The binder covers a patch of strands and an adjoining loop on a DUF1310 family protein from Carnobacteriaceae, where acidic side chains lie among hydrophobic ones. It is an antibody Fv, numbered sequentially along each chain. All structures and binding outcomes here are computed rather than measured.

Target sequence: MKKIIKYATALSTIVLAGTAYQYKKQLDKQHLCDTILSNAKTDSRLQGHVVGSFINMTKEYSDVFDMNVFVGGVTTTQYTYDFVADAQTGALLALHQQIRL

Starting design: VH: DVQLVESGGGLVQPGGSRKLSCAASGFTLSDYAMHWVRQAPEKGLEWVAYIRRKGNKSYYADTVKGRFTISRDNPKNTLFLQMTSLRSEDTAMYYCAREDTYLGLNIRGMAVWGAGTTVTVSS VL: DIQLTQSPASLAVSLGQRVTISCRASESLLRSFRNRLQWYQQKPGQPPKLLIYAASNLASGVPARFSGSGSGTDFSLNIHPVEEDDIAMYFCQQSYKMPPTFGGGTKLEIK

This is the structural model for those sequences.
Amino acid sequence: MKKIIKYATALSTIVLAGTAYQYKKQLDKQHLCDTILSNAKTDSRLQGHVVGSFINMTKEYSDVFDMNVFVGGVTTTQYTYDFVADAQTGALLALHQQIRL
Amino acid sequence: DVQLVESGGGLVQPGGSRKLSCAASGFTLSDYAMHWVRQAPEKGLEWVAYIRRKGNKSYYADTVKGRFTISRDNPKNTLFLQMTSLRSEDTAMYYCAREDTYLGLNIRGMAVWGAGTTVTVSS
Amino acid sequence: DIQLTQSPASLAVSLGQRVTISCRASESLLRSFRNRLQWYQQKPGQPPKLLIYAASNLASGVPARFSGSGSGTDFSLNIHPVEEDDIAMYFCQQSYKMPPTFGGGTKLEIK
Repeated sequence: MKKIIKYATALSTIVLAGTAYQYKKQLDKQHLCDTILSNAKTDSRLQGHVVGSFINMTKEYSDVFDMNVFVGGVTTTQYTYDFVADAQTGALLALHQQIRL
Repeated sequence: DVQLVESGGGLVQPGGSRKLSCAASGFTLSDYAMHWVRQAPEKGLEWVAYIRRKGNKSYYADTVKGRFTISRDNPKNTLFLQMTSLRSEDTAMYYCAREDTYLGLNIRGMAVWGAGTTVTVSS
Repeated sequence: DIQLTQSPASLAVSLGQRVTISCRASESLLRSFRNRLQWYQQKPGQPPKLLIYAASNLASGVPARFSGSGSGTDFSLNIHPVEEDDIAMYFCQQSYKMPPTFGGGTKLEIK
């Protein structure tokens, strides 16, 4: 009756709100990662022209920096670079030219 | 030279306790996360415990959880493994190992190992 | 927990031959284009020694006749040419997630 309809409506609203929260959370992470990539690709330490880049959108913990980080890379016409960024703020914590053995 | 030296092993009865030490030299222990890894006679390697550089978080193998405690004294450059409620299955060579990182990432593995100390649990 | 399955459990080869040791992981070890897989050598009476990190990178001081390959779930350690000094146990190990786990080991002997 009306009680069952109220429960079904309330459940649908809870699911919708949870879906919207997850969607916004994903958009915020995507925006932060896009900003990190943009900053890494324009960093003045790079030599050559950028030909590729990546960022892993899944965080990992860094014991050295004592925080969650995003890990990525930038490839130029001359070198390949690794970077690590603060997963909260997006600040670039390290950018290093890969060392060939 | 970089070195790790374990001590404190020996013969202990079931249900007993033992505290292992791992002395580091040639490097600053507080710059590295550390592991304990054990090897029963004629068996493979079994990870035992891990502790972060600052000692603020530790992880344990399910087989030792609640019985073993990893700790560190960074000013003394020393790592410890406190073992309690020892069982015959704990009989092994115990190694401490230094975890190395690249850009703060755990991709270099355990690059420095001690020679080990033997714990024998027998009635 | 990630299981690592090594094969073979043991083998005996002649000096100068090629050895390939396999390690298979129960889930992918690849993160950010790096495989979190190490290889260790353990000679009789000695602690383990790191040979290979991140699947394919030679650790410092390790001879070039050792090499590592593979990605994701399937990895190999290659030794060519095999020398007398290579008599040892070999272990793979993952650092992808807690708890770290080791393969069961492979015993290498010389005929």

At the start, the heavy-chain CDR-H2 meets target Y61, D63, V64 and D66, while CDR-H3 reaches target E60, S62, V71, D82, V84 and H96. The light-chain CDR-L1 touches target F54, N56, E60, V71 and D82. Each design is made from the running best and compared with it.

Problem: Heavy-chain K57 in CDR-H2 has no steady target contact, and light-chain R34 in CDR-L1 forms a salt bridge with target D82. Say what heavy-chain K57E with light-chain R34H does to the interaction.

Solution: The pair is predicted to tighten it and becomes the running best. E57 makes no steady contact and H34 only grazes target D82, but light-chain S32 gains a hydrogen bond to target E60, and light-chain F33 now packs against target I55 and N56. CDR-L1 may settle more closely, though neither replacement can be credited alone.

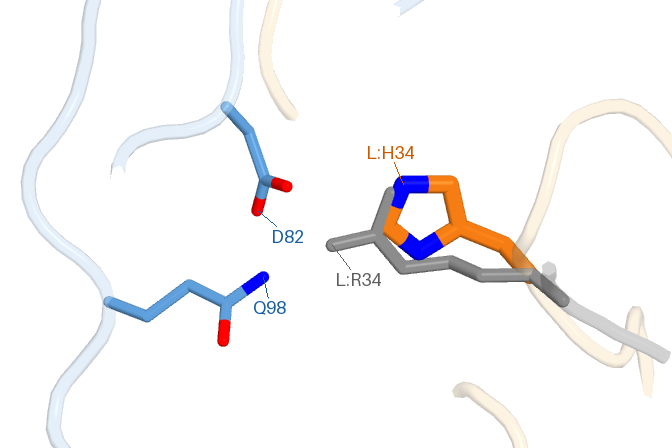
Light-chain R34H near target D82 and Q98, with the old side chain gray, the new one orange and target residues blue. Throughout, dashed lines are the polar contacts of just the one model drawn; only those that persist from model to model count as bonds in the text.

Problem: Light-chain P100 in CDR-L3 makes no lasting contact with the target. Does P100L reduce binding?

Solution: No, predicted binding holds. Leucine also stays clear of the target, which probably explains the indifference. Proline is kept.

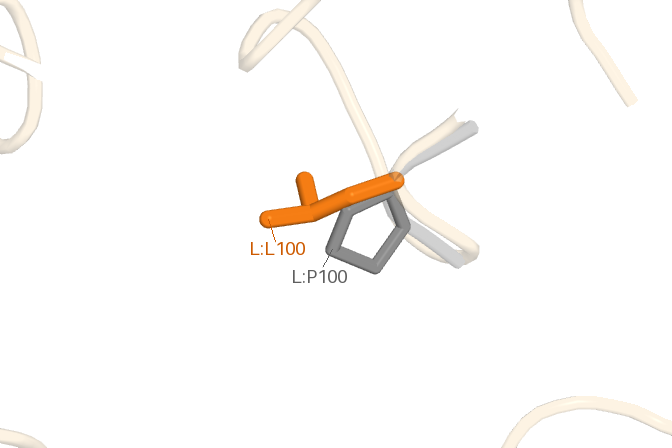
Light-chain P100L, with no target residue close enough to draw.

Problem: Heavy-chain R52 in CDR-H2 hydrogen-bonds to target Y61 and packs against target Y61 and D63. Is the R52F variant a stronger binder?

Solution: No, it is expected to bind about as well. Phenylalanine loses the hydrogen bond but covers the same residues, suggesting that packing can suffice here. Arginine stays.

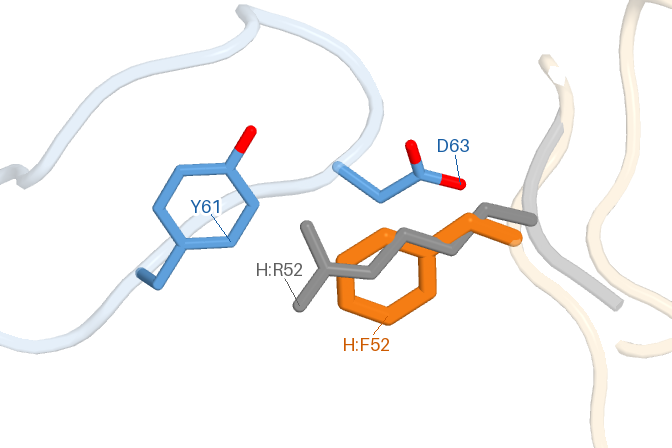
Heavy-chain R52F beside target Y61 and D63.

Problem: Light-chain S32 hydrogen-bonds to target N56 and E60 and rests against target V71. What does S32H do to the interaction?

Solution: It loosens it greatly in the prediction, and no reliable pose emerges. A histidine ring is probably too large for the space where serine's small hydroxyl finds its partners.

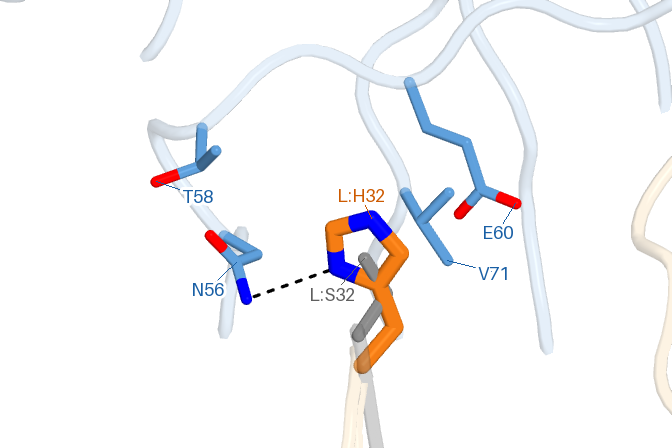
Light-chain S32H among target N56, T58, E60 and V71.

Problem: Light-chain R31 in CDR-L1 packs against target E60. Does R31F reduce binding?

Solution: No, it increases predicted binding, and this design becomes the running best. Phenylalanine keeps the contact with target E60 and adds target T58. Arginine had no salt bridge to lose, and a flat, rigid ring plausibly covers the nonpolar parts of these residues better.

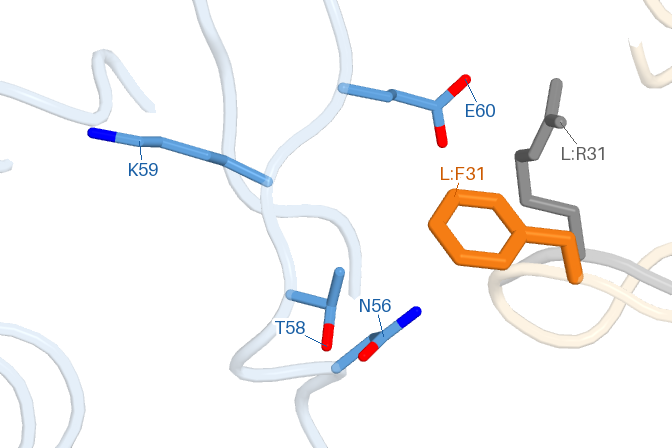
Light-chain R31F near target N56, T58, K59 and E60.

Problem: The backbone of heavy-chain G104 in CDR-H3 hydrogen-bonds to target S62, and light-chain R36 in CDR-L1 forms a salt bridge with target E60. Does heavy-chain G104H with light-chain R36K make a stronger binder?

Solution: No, the predicted binding is far weaker, with no dependable placement on the target. Histidine may crowd a turn that suits glycine, or the shorter lysine may pair less well with target E60. The blame cannot be divided.

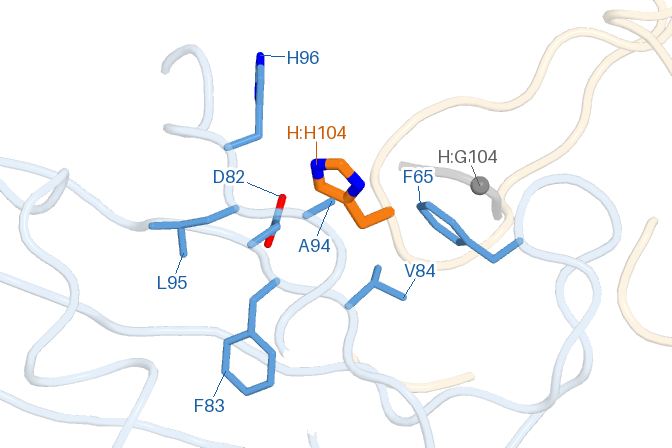
Heavy-chain G104H laid onto the earlier design's pose, near target F65, D82, V84, A94 and H96.

Problem: Heavy-chain L105 in CDR-H3 packs against target E60, V71 and V84, while light-chain S32 bonds to target N56 and E60 and touches target V71. Say what heavy-chain L105V with light-chain S32R does to the interaction.

Solution: The computed interaction is much looser and the pose uncertain. Arginine could crowd position 32, as histidine seemed to, and valine may fall short of leucine's partners. Either could be responsible.

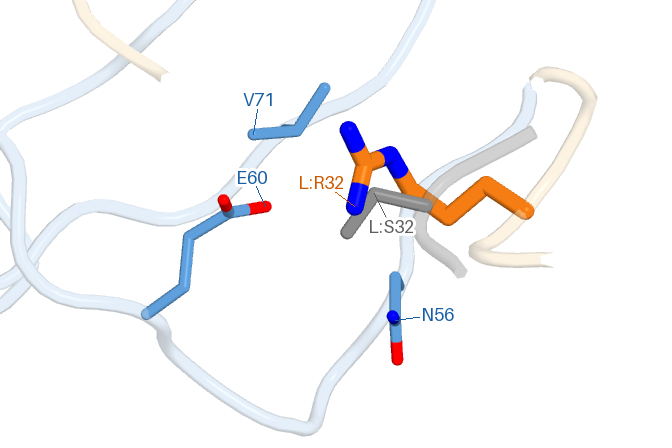
Light-chain S32R laid onto the earlier design's pose, near target N56, E60 and V71.

Problem: Heavy-chain L105 lies against target E60, V71 and V84. Does L105R reduce binding?

Solution: Yes, it sharply reduces modelled binding. Arginine forms a salt bridge with target E60 and still touches target V71, but gives up target V84. Light-chain S32 also loses target V71, and light-chain F33 loses target G72. The new charge pair apparently cannot repay the disturbed hydrophobic packing.

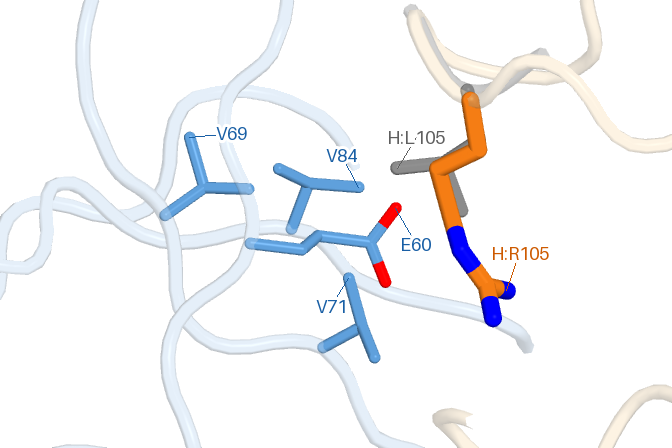
Heavy-chain L105R among target E60, V69, V71 and V84.

Problem: Light-chain R36 makes a salt bridge with target E60. Is the R36H variant a stronger binder?

Solution: No, it is predicted to be weaker. Histidine has no steady target contact, and heavy-chain L105 stops packing against target E60. Shorter and mostly uncharged, histidine is probably a poor partner for the carboxylate.

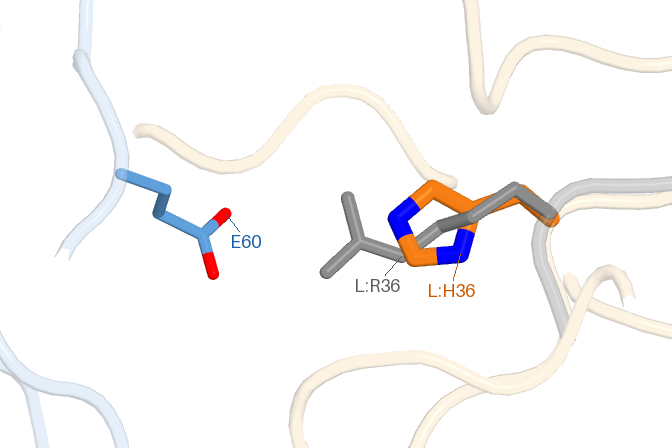
Light-chain R36H near target E60.

Problem: Heavy-chain E99 in CDR-H3 has no steady contact with the target. What does E99H do to the interaction?

Solution: It tightens the predicted interaction, giving a new running best. Histidine makes no steady contact either, and heavy-chain L105 loses its packing on target E60, so the contacts do not explain the gain. Removing a negative charge near an acidic surface, or subtly reshaping the loop, might help.

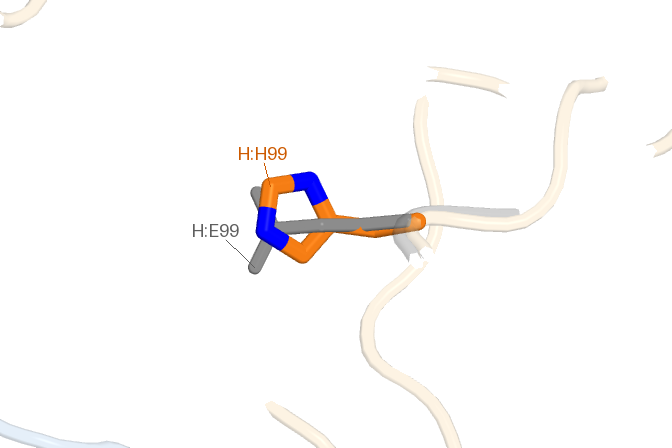
Heavy-chain E99H, with no target residue near enough to show.

Problem: Light-chain F31 packs against target T58 and E60. Does F31Y reduce binding?

Solution: Yes, predicted binding falls steeply, and the complex cannot be modelled with confidence. Tyrosine adds only a hydroxyl, which may lack room or a partner when the ring sits as phenylalanine's does.

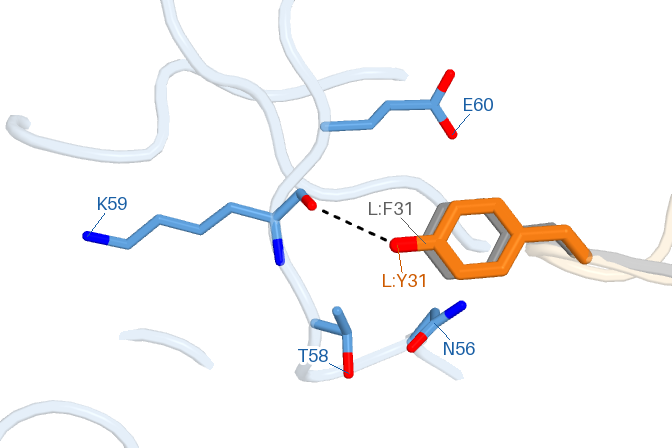
Light-chain F31Y near target N56, T58, K59 and E60.

Problem: Heavy-chain A33 in CDR-H1 just brushes target D63, and light-chain F33 in CDR-L1 packs against target F54, I55, N56 and G72. Does heavy-chain A33Y with light-chain F33I make a stronger binder?

Solution: No, it is expected to be far weaker, and it finds no convincing pose. Tyrosine may overfill alanine's space, while isoleucine may lack the breadth of the ring it replaces. This design cannot separate the two.

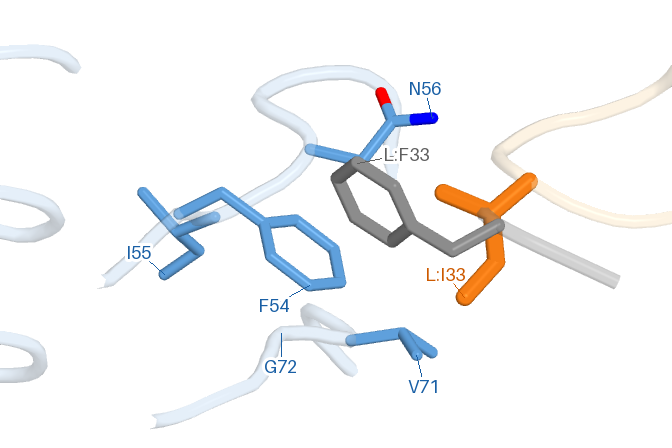
Light-chain F33I beside target F54, I55, N56, V71 and G72.

Problem: Light-chain R36 is salt-bridged to target E60. Say what R36E does to the interaction.

Solution: It loosens the modelled interaction severely, leaving no trustworthy pose. Glutamate would turn attraction to target E60 into repulsion, which fits a larger loss than histidine caused.

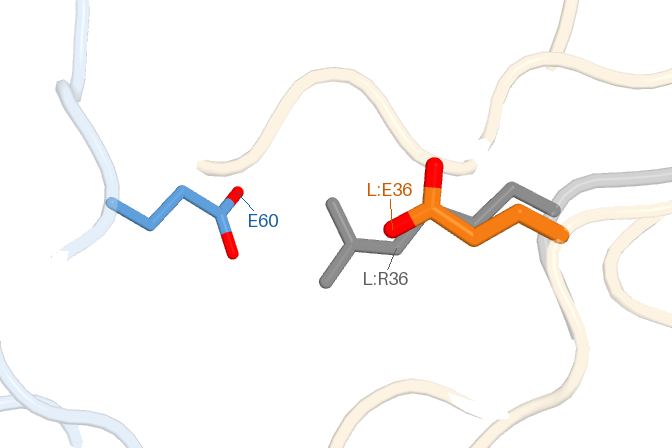
Light-chain R36E near target E60.

Problem: The ring of light-chain F31 covers target T58 and E60. Does F31L reduce binding?

Solution: Yes, by a wide margin in the prediction. Leucine retains target E60 but misses target T58. Heavy-chain L103 also loses target V84, and light-chain F33 loses target G72. Hydrophobicity alone seems insufficient, and the ring may help seat the neighbouring residues.

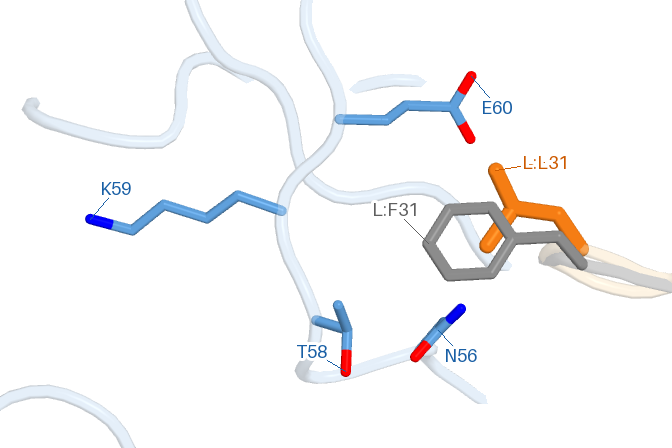
Light-chain F31L near target N56, T58, K59 and E60.

Problem: Light-chain F31 touches target T58 and E60, and light-chain F33 touches target F54, I55, N56 and G72. Is the F31V/F33W variant a stronger binder?

Solution: No, it is computed to be weaker, and the pose shifts. V31 only skims target N56, while W33 keeps target F54 and moves onto target G73, V74 and T80. Light-chain S32 gains packing on target F54, and light-chain H34 a hydrogen bond to target D82. However, heavy-chain T101 leaves target V64, heavy-chain L103 leaves target A94, and heavy-chain G104 loses its bond to target S62. The two replacements together seem to reposition CDR-L1 at the expense of CDR-H3.

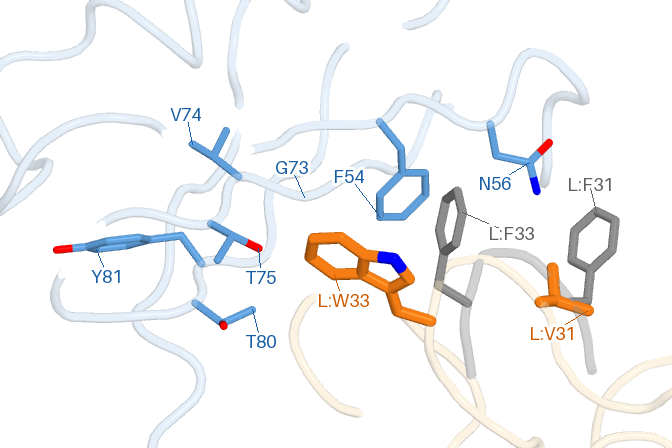
Light-chain F31V/F33W with target F54, N56, G73, V74 and T80.

Problem: Heavy-chain A33 makes only glancing contact with target D63. What does A33N do to the interaction?

Solution: It is predicted to loosen it greatly. Asparagine merely brushes target D63 and V64. Heavy-chain R52 gains a salt bridge with target D63, but heavy-chain R53 loses its salt bridge, backbone hydrogen bond and packing with that residue. Alanine's small size probably leaves room for R53 to hold the target loop.

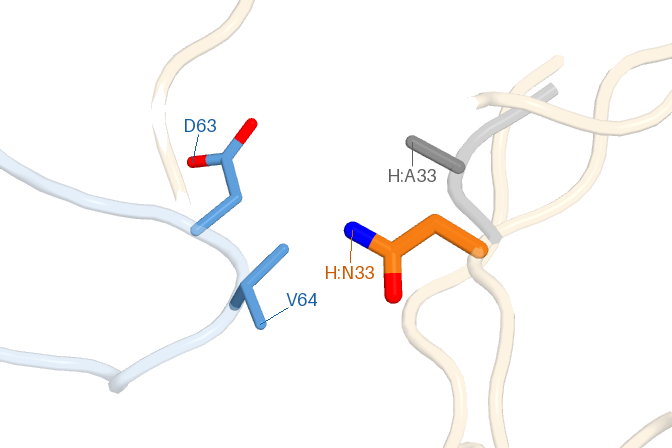
Heavy-chain A33N beside target D63 and V64.

Problem: Light-chain F31 rests on target T58 and E60. Does F31M reduce binding?

Solution: Yes, expected binding drops a long way. Methionine scarcely reaches target E60 and loses target T58. Like leucine, it seems unable to supply the ring's flat surface.

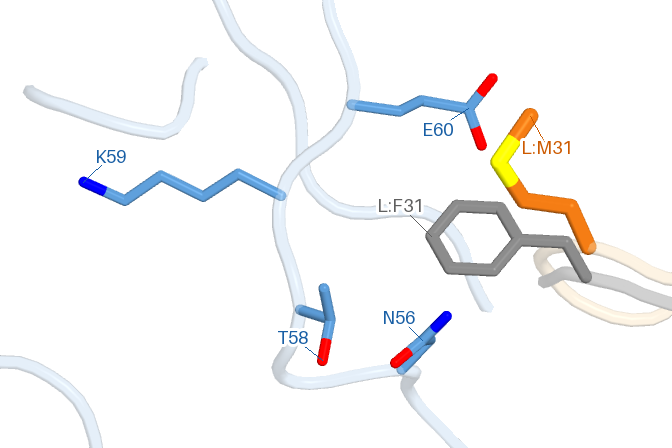
Light-chain F31M near target N56, T58, K59 and E60.

The best design overall carries heavy-chain K57E/E99H and light-chain R31F/R34H. It is predicted to bind far better than the starting design, with a confidently modelled interface.

Final design: VH: DVQLVESGGGLVQPGGSRKLSCAASGFTLSDYAMHWVRQAPEKGLEWVAYIRRKGNESYYADTVKGRFTISRDNPKNTLFLQMTSLRSEDTAMYYCARHDTYLGLNIRGMAVWGAGTTVTVSS VL: DIQLTQSPASLAVSLGQRVTISCRASESLLFSFHNRLQWYQQKPGQPPKLLIYAASNLASGVPARFSGSGSGTDFSLNIHPVEEDDIAMYFCQQSYKMPPTFGGGTKLEIK

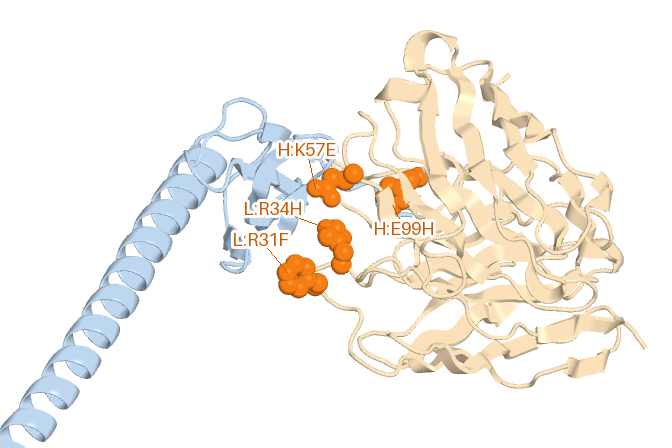
The whole final complex, with the target pale blue, the binder pale orange and the side chains that differ from the start as orange spheres.

On this target, the predictions favor a closely fitted CDR-L1. They prefer phenylalanine at light-chain 31 over target T58 and E60, a small serine at 32 bonding to target N56 and E60, and arginine at 36 pairing with target E60. Light-chain F33 covers target F54, I55, N56 and G72, although it is never replaced alone.

In the favored CDR-H3, heavy-chain L103 and L105 cover the hydrophobic patch of target V71, V84 and A94, and histidine beats glutamate at 99. Heavy-chain Y102 hydrogen-bonds to target D82 and H96, and the heavy-chain G104 backbone to target S62. In CDR-H2, heavy-chain R53 and K54 pair with target D63 and D66, while position 52 accepts arginine or phenylalanine against target Y61.

The predictions argue against larger side chains at light-chain 32 or heavy-chain 33, tyrosine or aliphatic residues at light-chain 31, histidine or glutamate at light-chain 36, and arginine at heavy-chain 105. Although the target surface is acidic, an added salt bridge is not favored when it costs a close fit.